Scientist: The site on this DUF7660 domain-containing protein from Bacteroidota mixes tyrosines and other hydrophobic side chains with many charged groups. How does a binder cover the greasy parts without leaving buried polar groups unpaired?

The target sequence is: MVNQLYELKVTDRMSFIKFLDLLHQDLLEQPETWENKTLSDFLEALAAYTKDIQGYYDNTDANVDAEKAAWSTFADIFKGAKIYE

The starting minibinder, of 64 residues, is: MRLERTLREFIEWYDARPEKSPDMDELARVAREWLAGRMSRRDFAGDLHQYAPALDEYRRAAAQ

The two are predicted to dock like this:
Amino acid sequence: MVNQLYELKVTDRMSFIKFLDLLHQDLLEQPETWENKTLSDFLEALAAYTKDIQGYYDNTDANVDAEKAAWSTFADIFKGAKIYE
Amino acid sequence: MRLERTLREFIEWYDARPEKSPDMDELARVAREWLAGRMSRRDFAGDLHQYAPALDEYRRAAAQ
């Protein structure tokens, strides 16, 4: 019952590649958990969530600045885009 | 639109079930505050992401 998608720590290019594989498998295996199943919906959600992701970092006291590019921030953006509109 | 419908359906489903959990309670709070227009988009985005696993659990249950 452990969902590696939410537990993987993304810190570098290698872990980001693994994250993308997990995200892809999550869509294939649990499509019912996705709000944004089409490429068009997902791309729109990526843009929308990138605008708002600082709220996630503030709410969780992560001390992360979304203006700074990081593999972890990119992974967080993709995770949010699964469900955000 | 689609997400707001999902959140309304989640609230109805969760209110009707006898078993409660802290993560589901928080998702329900977030859903109610957002649907009532009492939550900023920025806070909604962050809270939704934080409780995404609970939303996944609901959606898997609802698909059965």
């Amino acid at each position: 019952m452990v969902n590696q998608l939410y537990e993987l720590k993304v810190t570098d290019r290698m872990s980001f590649i693994k994250f993308l594989d997990l995200l892809h498998q999550d869509l294939l295996e649990q499509p019912e958990t996705w709000e944004n199943k089409t490429l068009s919906d997902f791309l729109e959600a990526l843009a929308a969530y990138t605008k708002d992701i600082q709220g996630y970092y503030d709410n969780t006291d992560a001390n992360v600045d979304a203006e700074k590019a990081a593999w972890s921030t990119f992974a967080d953006i993709f995770k949010g885009a699964k469900i955000y509109e | 639109m689609r997400l707001e419908r999902t959140l309304r359906e989640f609230i109805e489903w969760y209110d009707a079930r006898p078993e409660k959990s802290p993560d589901m309670d928080e998702l329900a709070r977030v859903a109610r505050e957002w649907l009532a227009g009492r939550m900023s988009r920025r806070d909604f985005a962050g809270d939704l992401h934080q409780y995404a696993p609970a939303l996944d659990e609901y959606r898997r249950a609802a698909a059965q």

Colleague: Every structure and binding effect discussed here is predicted by computation, not measured. Each candidate carries changes to the binder and is compared with the parent, the best design so far. At the start, binder helix 3 supplies most of the interface, with help from helix 1.

Scientist: What does R41T/F44I/D56E do?

Colleague: Predicted affinity decreases sharply. In the parent, R41 and F44 meet target Y84, while D56 hydrogen-bonds to target Y6 and forms a salt bridge with target K82. Altered reach and shape may spoil these contacts, but the candidate cannot be placed reliably.

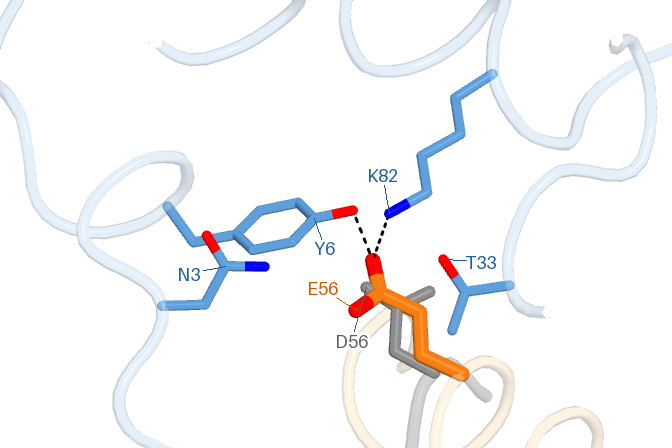
D56E is shown with the old side chain gray, the new one orange, and target N3, Y6, T33 and K82 blue. Throughout, dashed lines are the polar contacts of just the one model drawn; the discussion ignores those that don't recur across predictions.

Scientist: And R41K/D47N/A52L?

Colleague: This decreases predicted affinity. Binder K41 rests against target Y84 but lacks arginine's hydrogen bonds to that residue and the target E85 backbone. Binder N47 loses the bond to target N59. The larger L52 reaches target K79 and I83, apparently too little compensation.

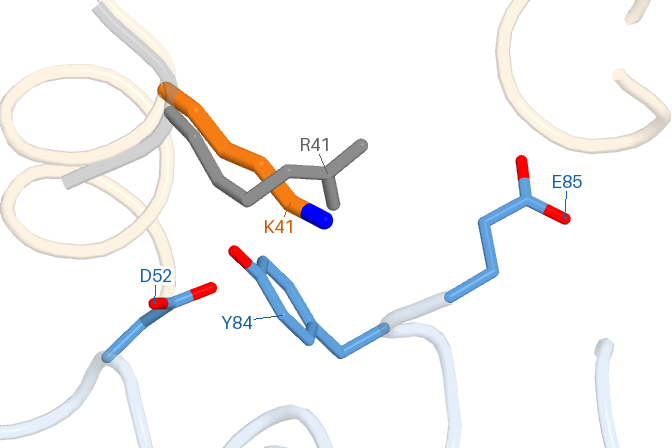
R41K is shown with target D52, Y84 and E85.

Scientist: How does L3R/D56F fare?

Colleague: There is a large decrease in predicted affinity, with no dependable structure. Phenylalanine cannot reproduce the polar bonds of binder D56, and arginine adds charge where binder L3 lies against target E35 and E85. Either could be responsible.

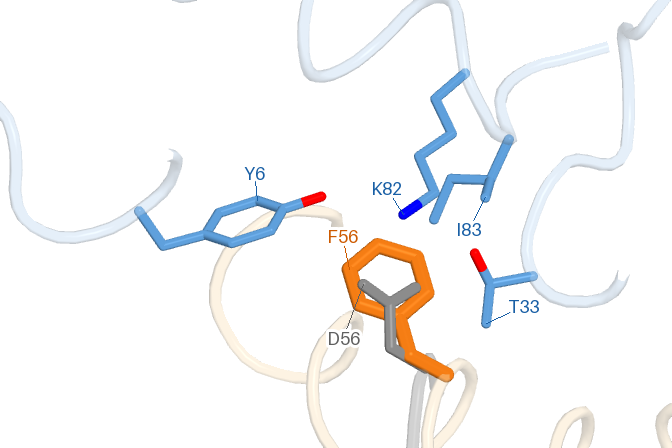
D56F appears with target Y6, T33, K82 and I83.

Scientist: What about R2G/L48I?

Colleague: Predicted affinity increases, and this becomes the parent. Binder R2's links to target E35, N36 and D41 give way to a backbone hydrogen bond from G2 to target E85. Binder I48 keeps contact with target I83 but not Y84. The backbones of binder L3 and A45 gain bonds to target E35 and Y49, respectively. That suggests closer seating, though neither change can be credited alone.

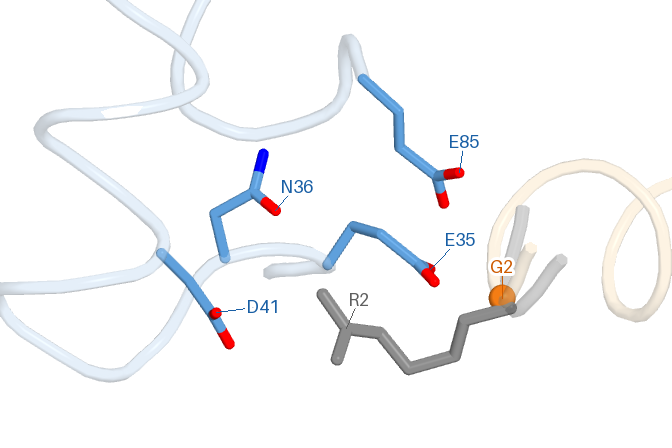
R2G is drawn with target E35, N36, D41 and E85.

Scientist: What follows from F44L/R59Y?

Colleague: A decrease in predicted affinity. Binder L44 still touches target Y84, while Y59 replaces the salt bridge to target E35 with a hydrogen bond and drops the bond to the target E32 backbone. Backbone bonds from binder L3 and D43 also disappear, so the cost may be spread out.

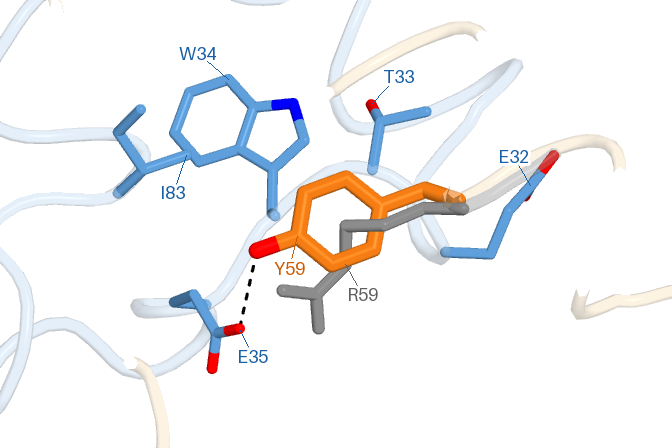
R59Y is shown with target E32, T33, W34, E35 and I83.

Scientist: And E4R/D47Y?

Colleague: Predicted affinity is about the same, so the parent stays. Binder R4 only grazes target E85, and Y47 trades a hydrogen bond to target N59 for packing against it, plausibly an even exchange.

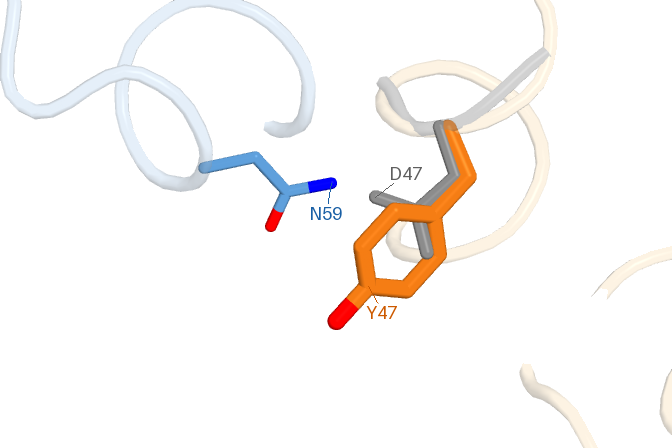
D47Y appears with target N59.

Scientist: What happens with G46L/D47E/D56W?

Colleague: Predicted affinity decreases greatly, and the binding arrangement is uncertain. Tryptophan removes the charge that pairs binder D56 with target K82. Leucine may also crowd target G55, Y56 and N59, which lie close to binder G46.

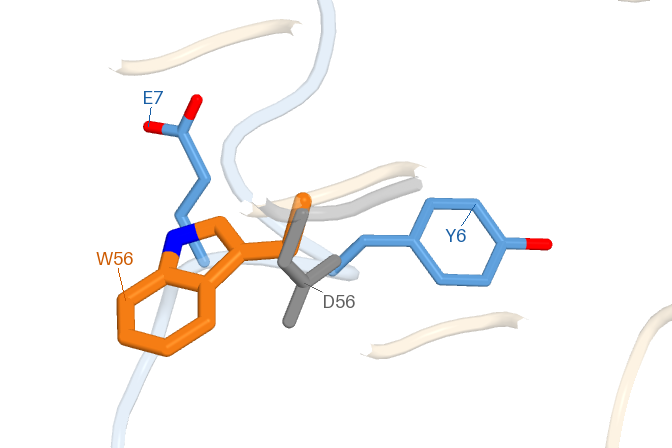
D56W is shown with target Y6 and E7, with the old binder laid onto the new pose.

Scientist: How about L3M/G46N/Q50V?

Colleague: Predicted affinity is essentially unchanged, and these changes are not kept. Binder M3 reaches target I83, N46 hydrogen-bonds to target Y49 and nearby backbone, and V50 leans on target Y56. However, binder R41 loses its salt bridge to target D52 and its bond to target Y84, which may offset the gains.

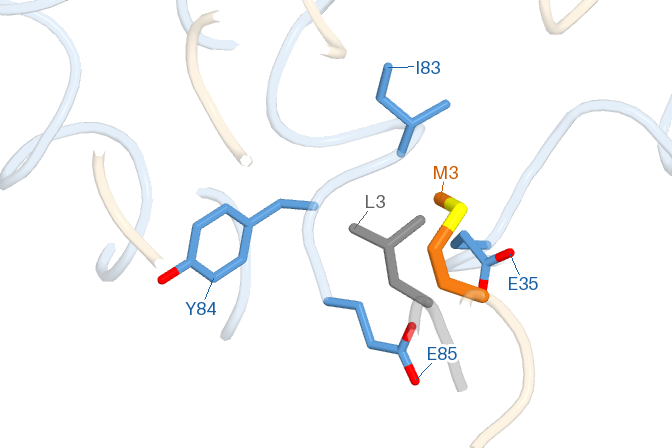
L3M is drawn with target E35, I83, Y84 and E85.

Scientist: What does L55V/R59D give?

Colleague: A steep decrease in predicted affinity, without a trustworthy pose. Aspartate puts negative charge where binder R59 meets target E32 and E35, so repulsion is plausible. Valine may also fall short of target I83, which binder L55 touches.

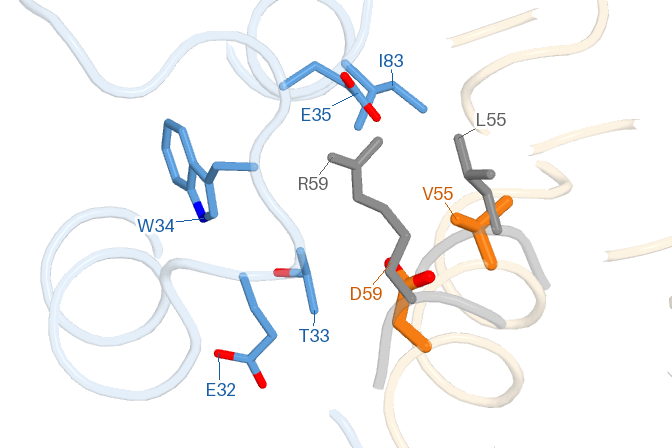
R59D and L55V appear with target E32, T33, W34, E35 and I83.

Scientist: And R42H/G46W/Q50F?

Colleague: Predicted affinity decreases markedly. Binder H42 bonds to target D58 and W46 lies against target Y56, N59 and T60, while F50 finds no lasting partner. Binder A45 loses its packing against target Y49 and Y84. The bulky tryptophan may be propping the helix away from them.

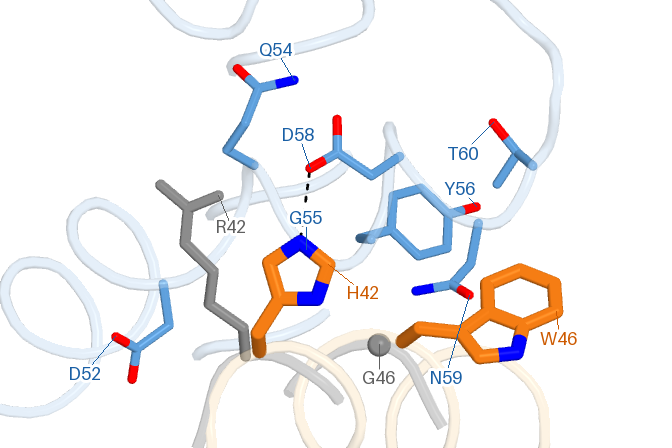
R42H and G46W are shown with target residues including G55, Y56, D58, N59 and T60.

Scientist: How does R41M/P53S/D56M compare?

Colleague: Its predicted affinity decreases strongly, and its placement is unreliable. Methionine cannot supply the salt bridges of binder R41 and D56, and serine removes the proline ring that meets target Y6. Any of these losses could contribute.

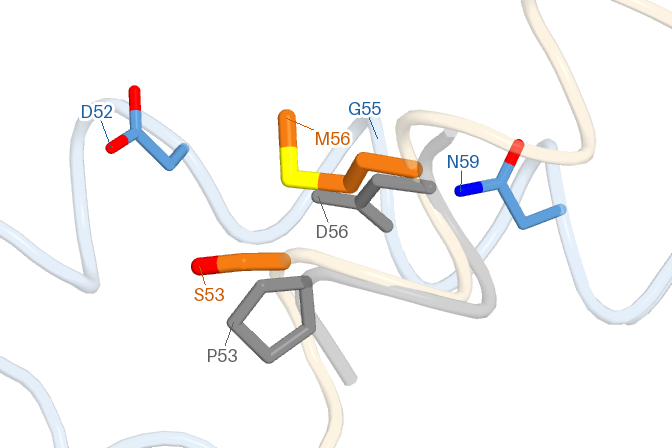
D56M and P53S are drawn with target D52, G55 and N59, with the old binder overlaid on the new pose.

Scientist: What about D47Y/Y51L/R59Y?

Colleague: Predicted affinity increases greatly, making this the parent. Binder Y47 and L51 only brush target N59 and I83, respectively, and Y59 rests on target E32 and T33 without arginine's polar bonds. Elsewhere, binder L3 gains packing with target I83, R41 with target Y84, and I48 with target Y49, although binder D43, L55 and A63 lose contacts.

The changed residues' own contacts do not explain so large a gain. D47Y and R59Y each appear in earlier candidates that bring no improvement, so Y51L or the combination may adjust how the helix sits.

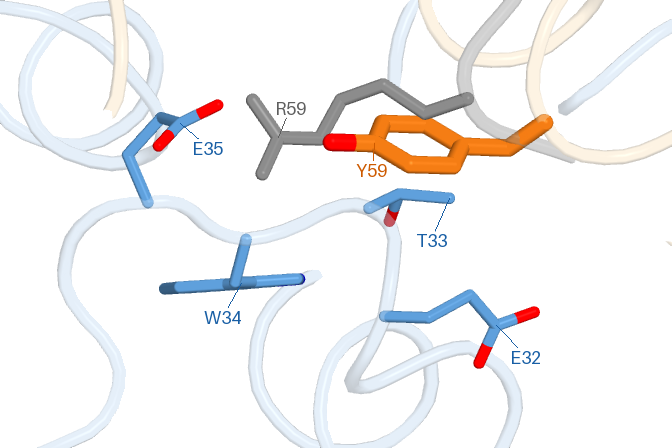
R59Y appears with target E32, T33, W34 and E35.

Scientist: What comes of F44Q/Y47L/Y59R?

Colleague: A large decrease in predicted affinity. Binder R59 regains its salt bridge to target E35, while Q44 and L47 remain marginal contacts, so the interface offers little explanation. Losing the aromatic rings might disturb the binder's own packing.

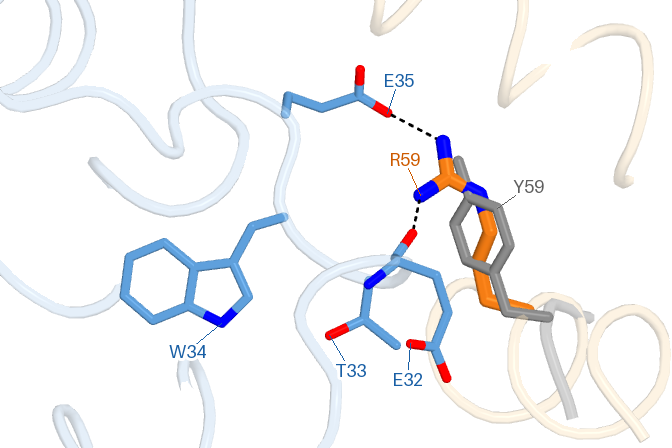
Y59R is shown with target E32, T33, W34 and E35.

Scientist: And R41H/A45V/I48Q?

Colleague: Here predicted affinity decreases sharply. Binder H41 keeps a bond to target Y84 but loses the salt bridge to target D52 and the bond to the target E85 backbone. Binder V45 touches target G55 instead of D52 and loses its backbone bond to target Y49. Binder Q48 bonds to the target G80 backbone, but burying an amide among hydrophobic side chains is probably costly.

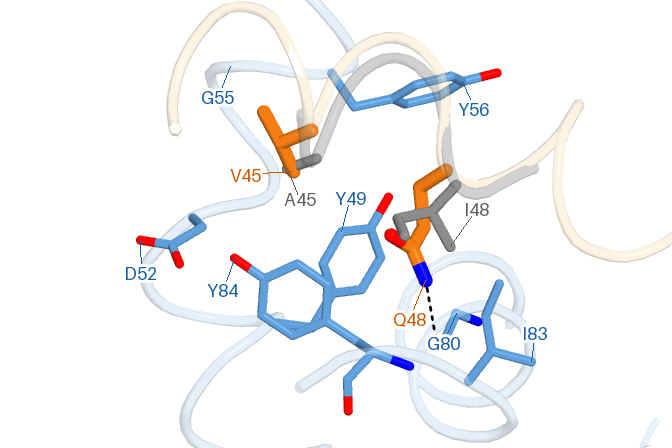
A45V and I48Q appear with target residues including Y49, D52, G80, I83 and Y84.

Scientist: What does R41W/R60H do?

Colleague: It decreases predicted affinity. Binder W41 covers target Y84 and E85 and bonds to that tyrosine through its own backbone, but has no charge to pair with target D52. New bonds from binder H60 and D56 to target Q30 apparently do not make up the difference.

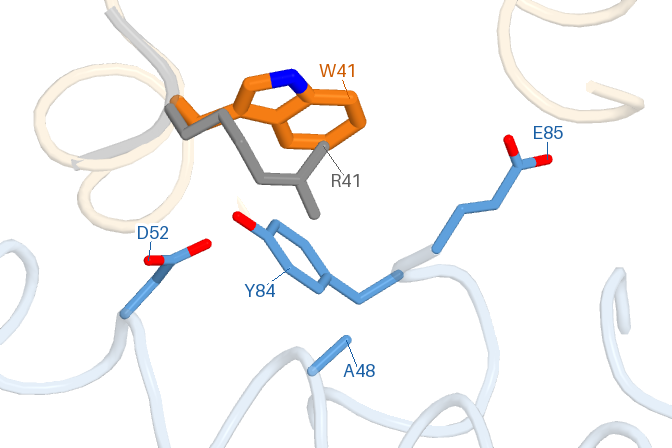
R41W is drawn with target A48, D52, Y84 and E85.

Scientist: How about R41Q/L51V/R60E?

Colleague: Predicted affinity decreases. Binder Q41 preserves the hydrogen bonds to target Y84 and E85 but not the salt bridge to target D52, hinting that charge matters too. The other changes cloud that reading: binder V51 packs against target I83, and E60 loses a faint contact with target Q30.

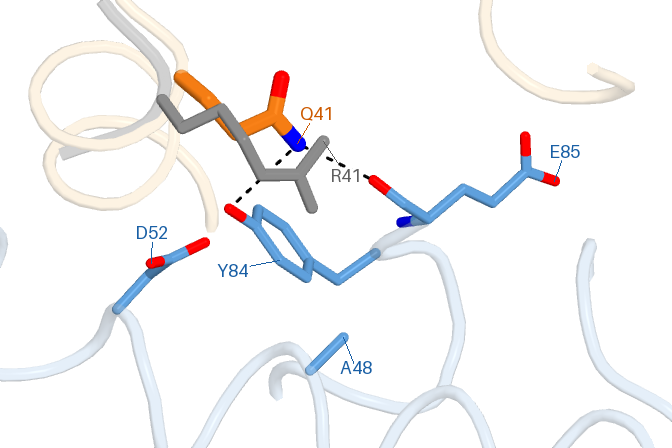
R41Q is shown with target A48, D52, Y84 and E85.

Scientist: Which design is best overall?

Colleague: The one carrying R2G/D47Y/L48I/Y51L/R59Y. Its predicted affinity is far above that of the starting design, and its interface is modelled with confidence.

Its sequence is: MGLERTLREFIEWYDARPEKSPDMDELARVAREWLAGRMSRRDFAGYIHQLAPALDEYYRAAAQ

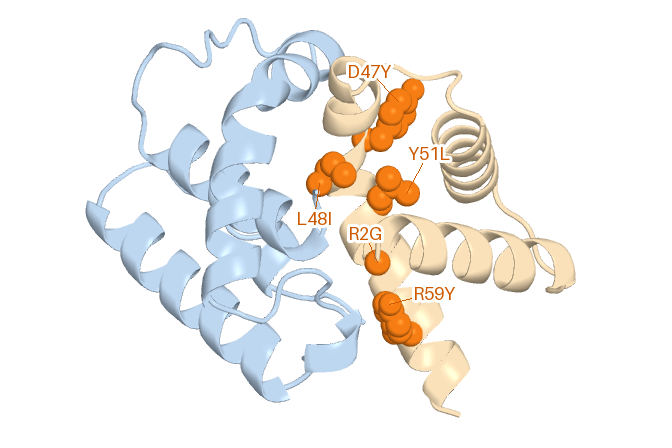
The whole final complex is shown with the target pale blue, the binder pale orange, and side chains that differ from the start as orange spheres.

Scientist: What does this target want from a binder?

Colleague: The predictions favor a compact hydrophobic centre between charged anchors. A small binder A45 and aliphatic I48 fit against target Y49 and Y84, while binder H49 adds packing and hydrogen bonds at target Y49 and D76. Binder L3 joins I48 on target I83, and binder A52 and P53 cover target Y6.

One anchor is binder R41, which combines a salt bridge to target D52 with hydrogen bonds to target Y84 and E85. The other is binder D56, a short carboxylate serving target Y6 and K82. Every candidate replacing either has lower predicted affinity, even with the charge conserved, although each also carries other changes.

The predictions also favor glycine at binder position 2 together with I48, and binder Y59 against target E32 and T33 when accompanied by binder Y47 and L51. With the same caution about combined changes, they argue against bulky hydrophobic residues at binder position 46, a polar residue at 48 and negative charge at 59. Extra contacts seem to offer little when they come at the expense of the centre or an anchor.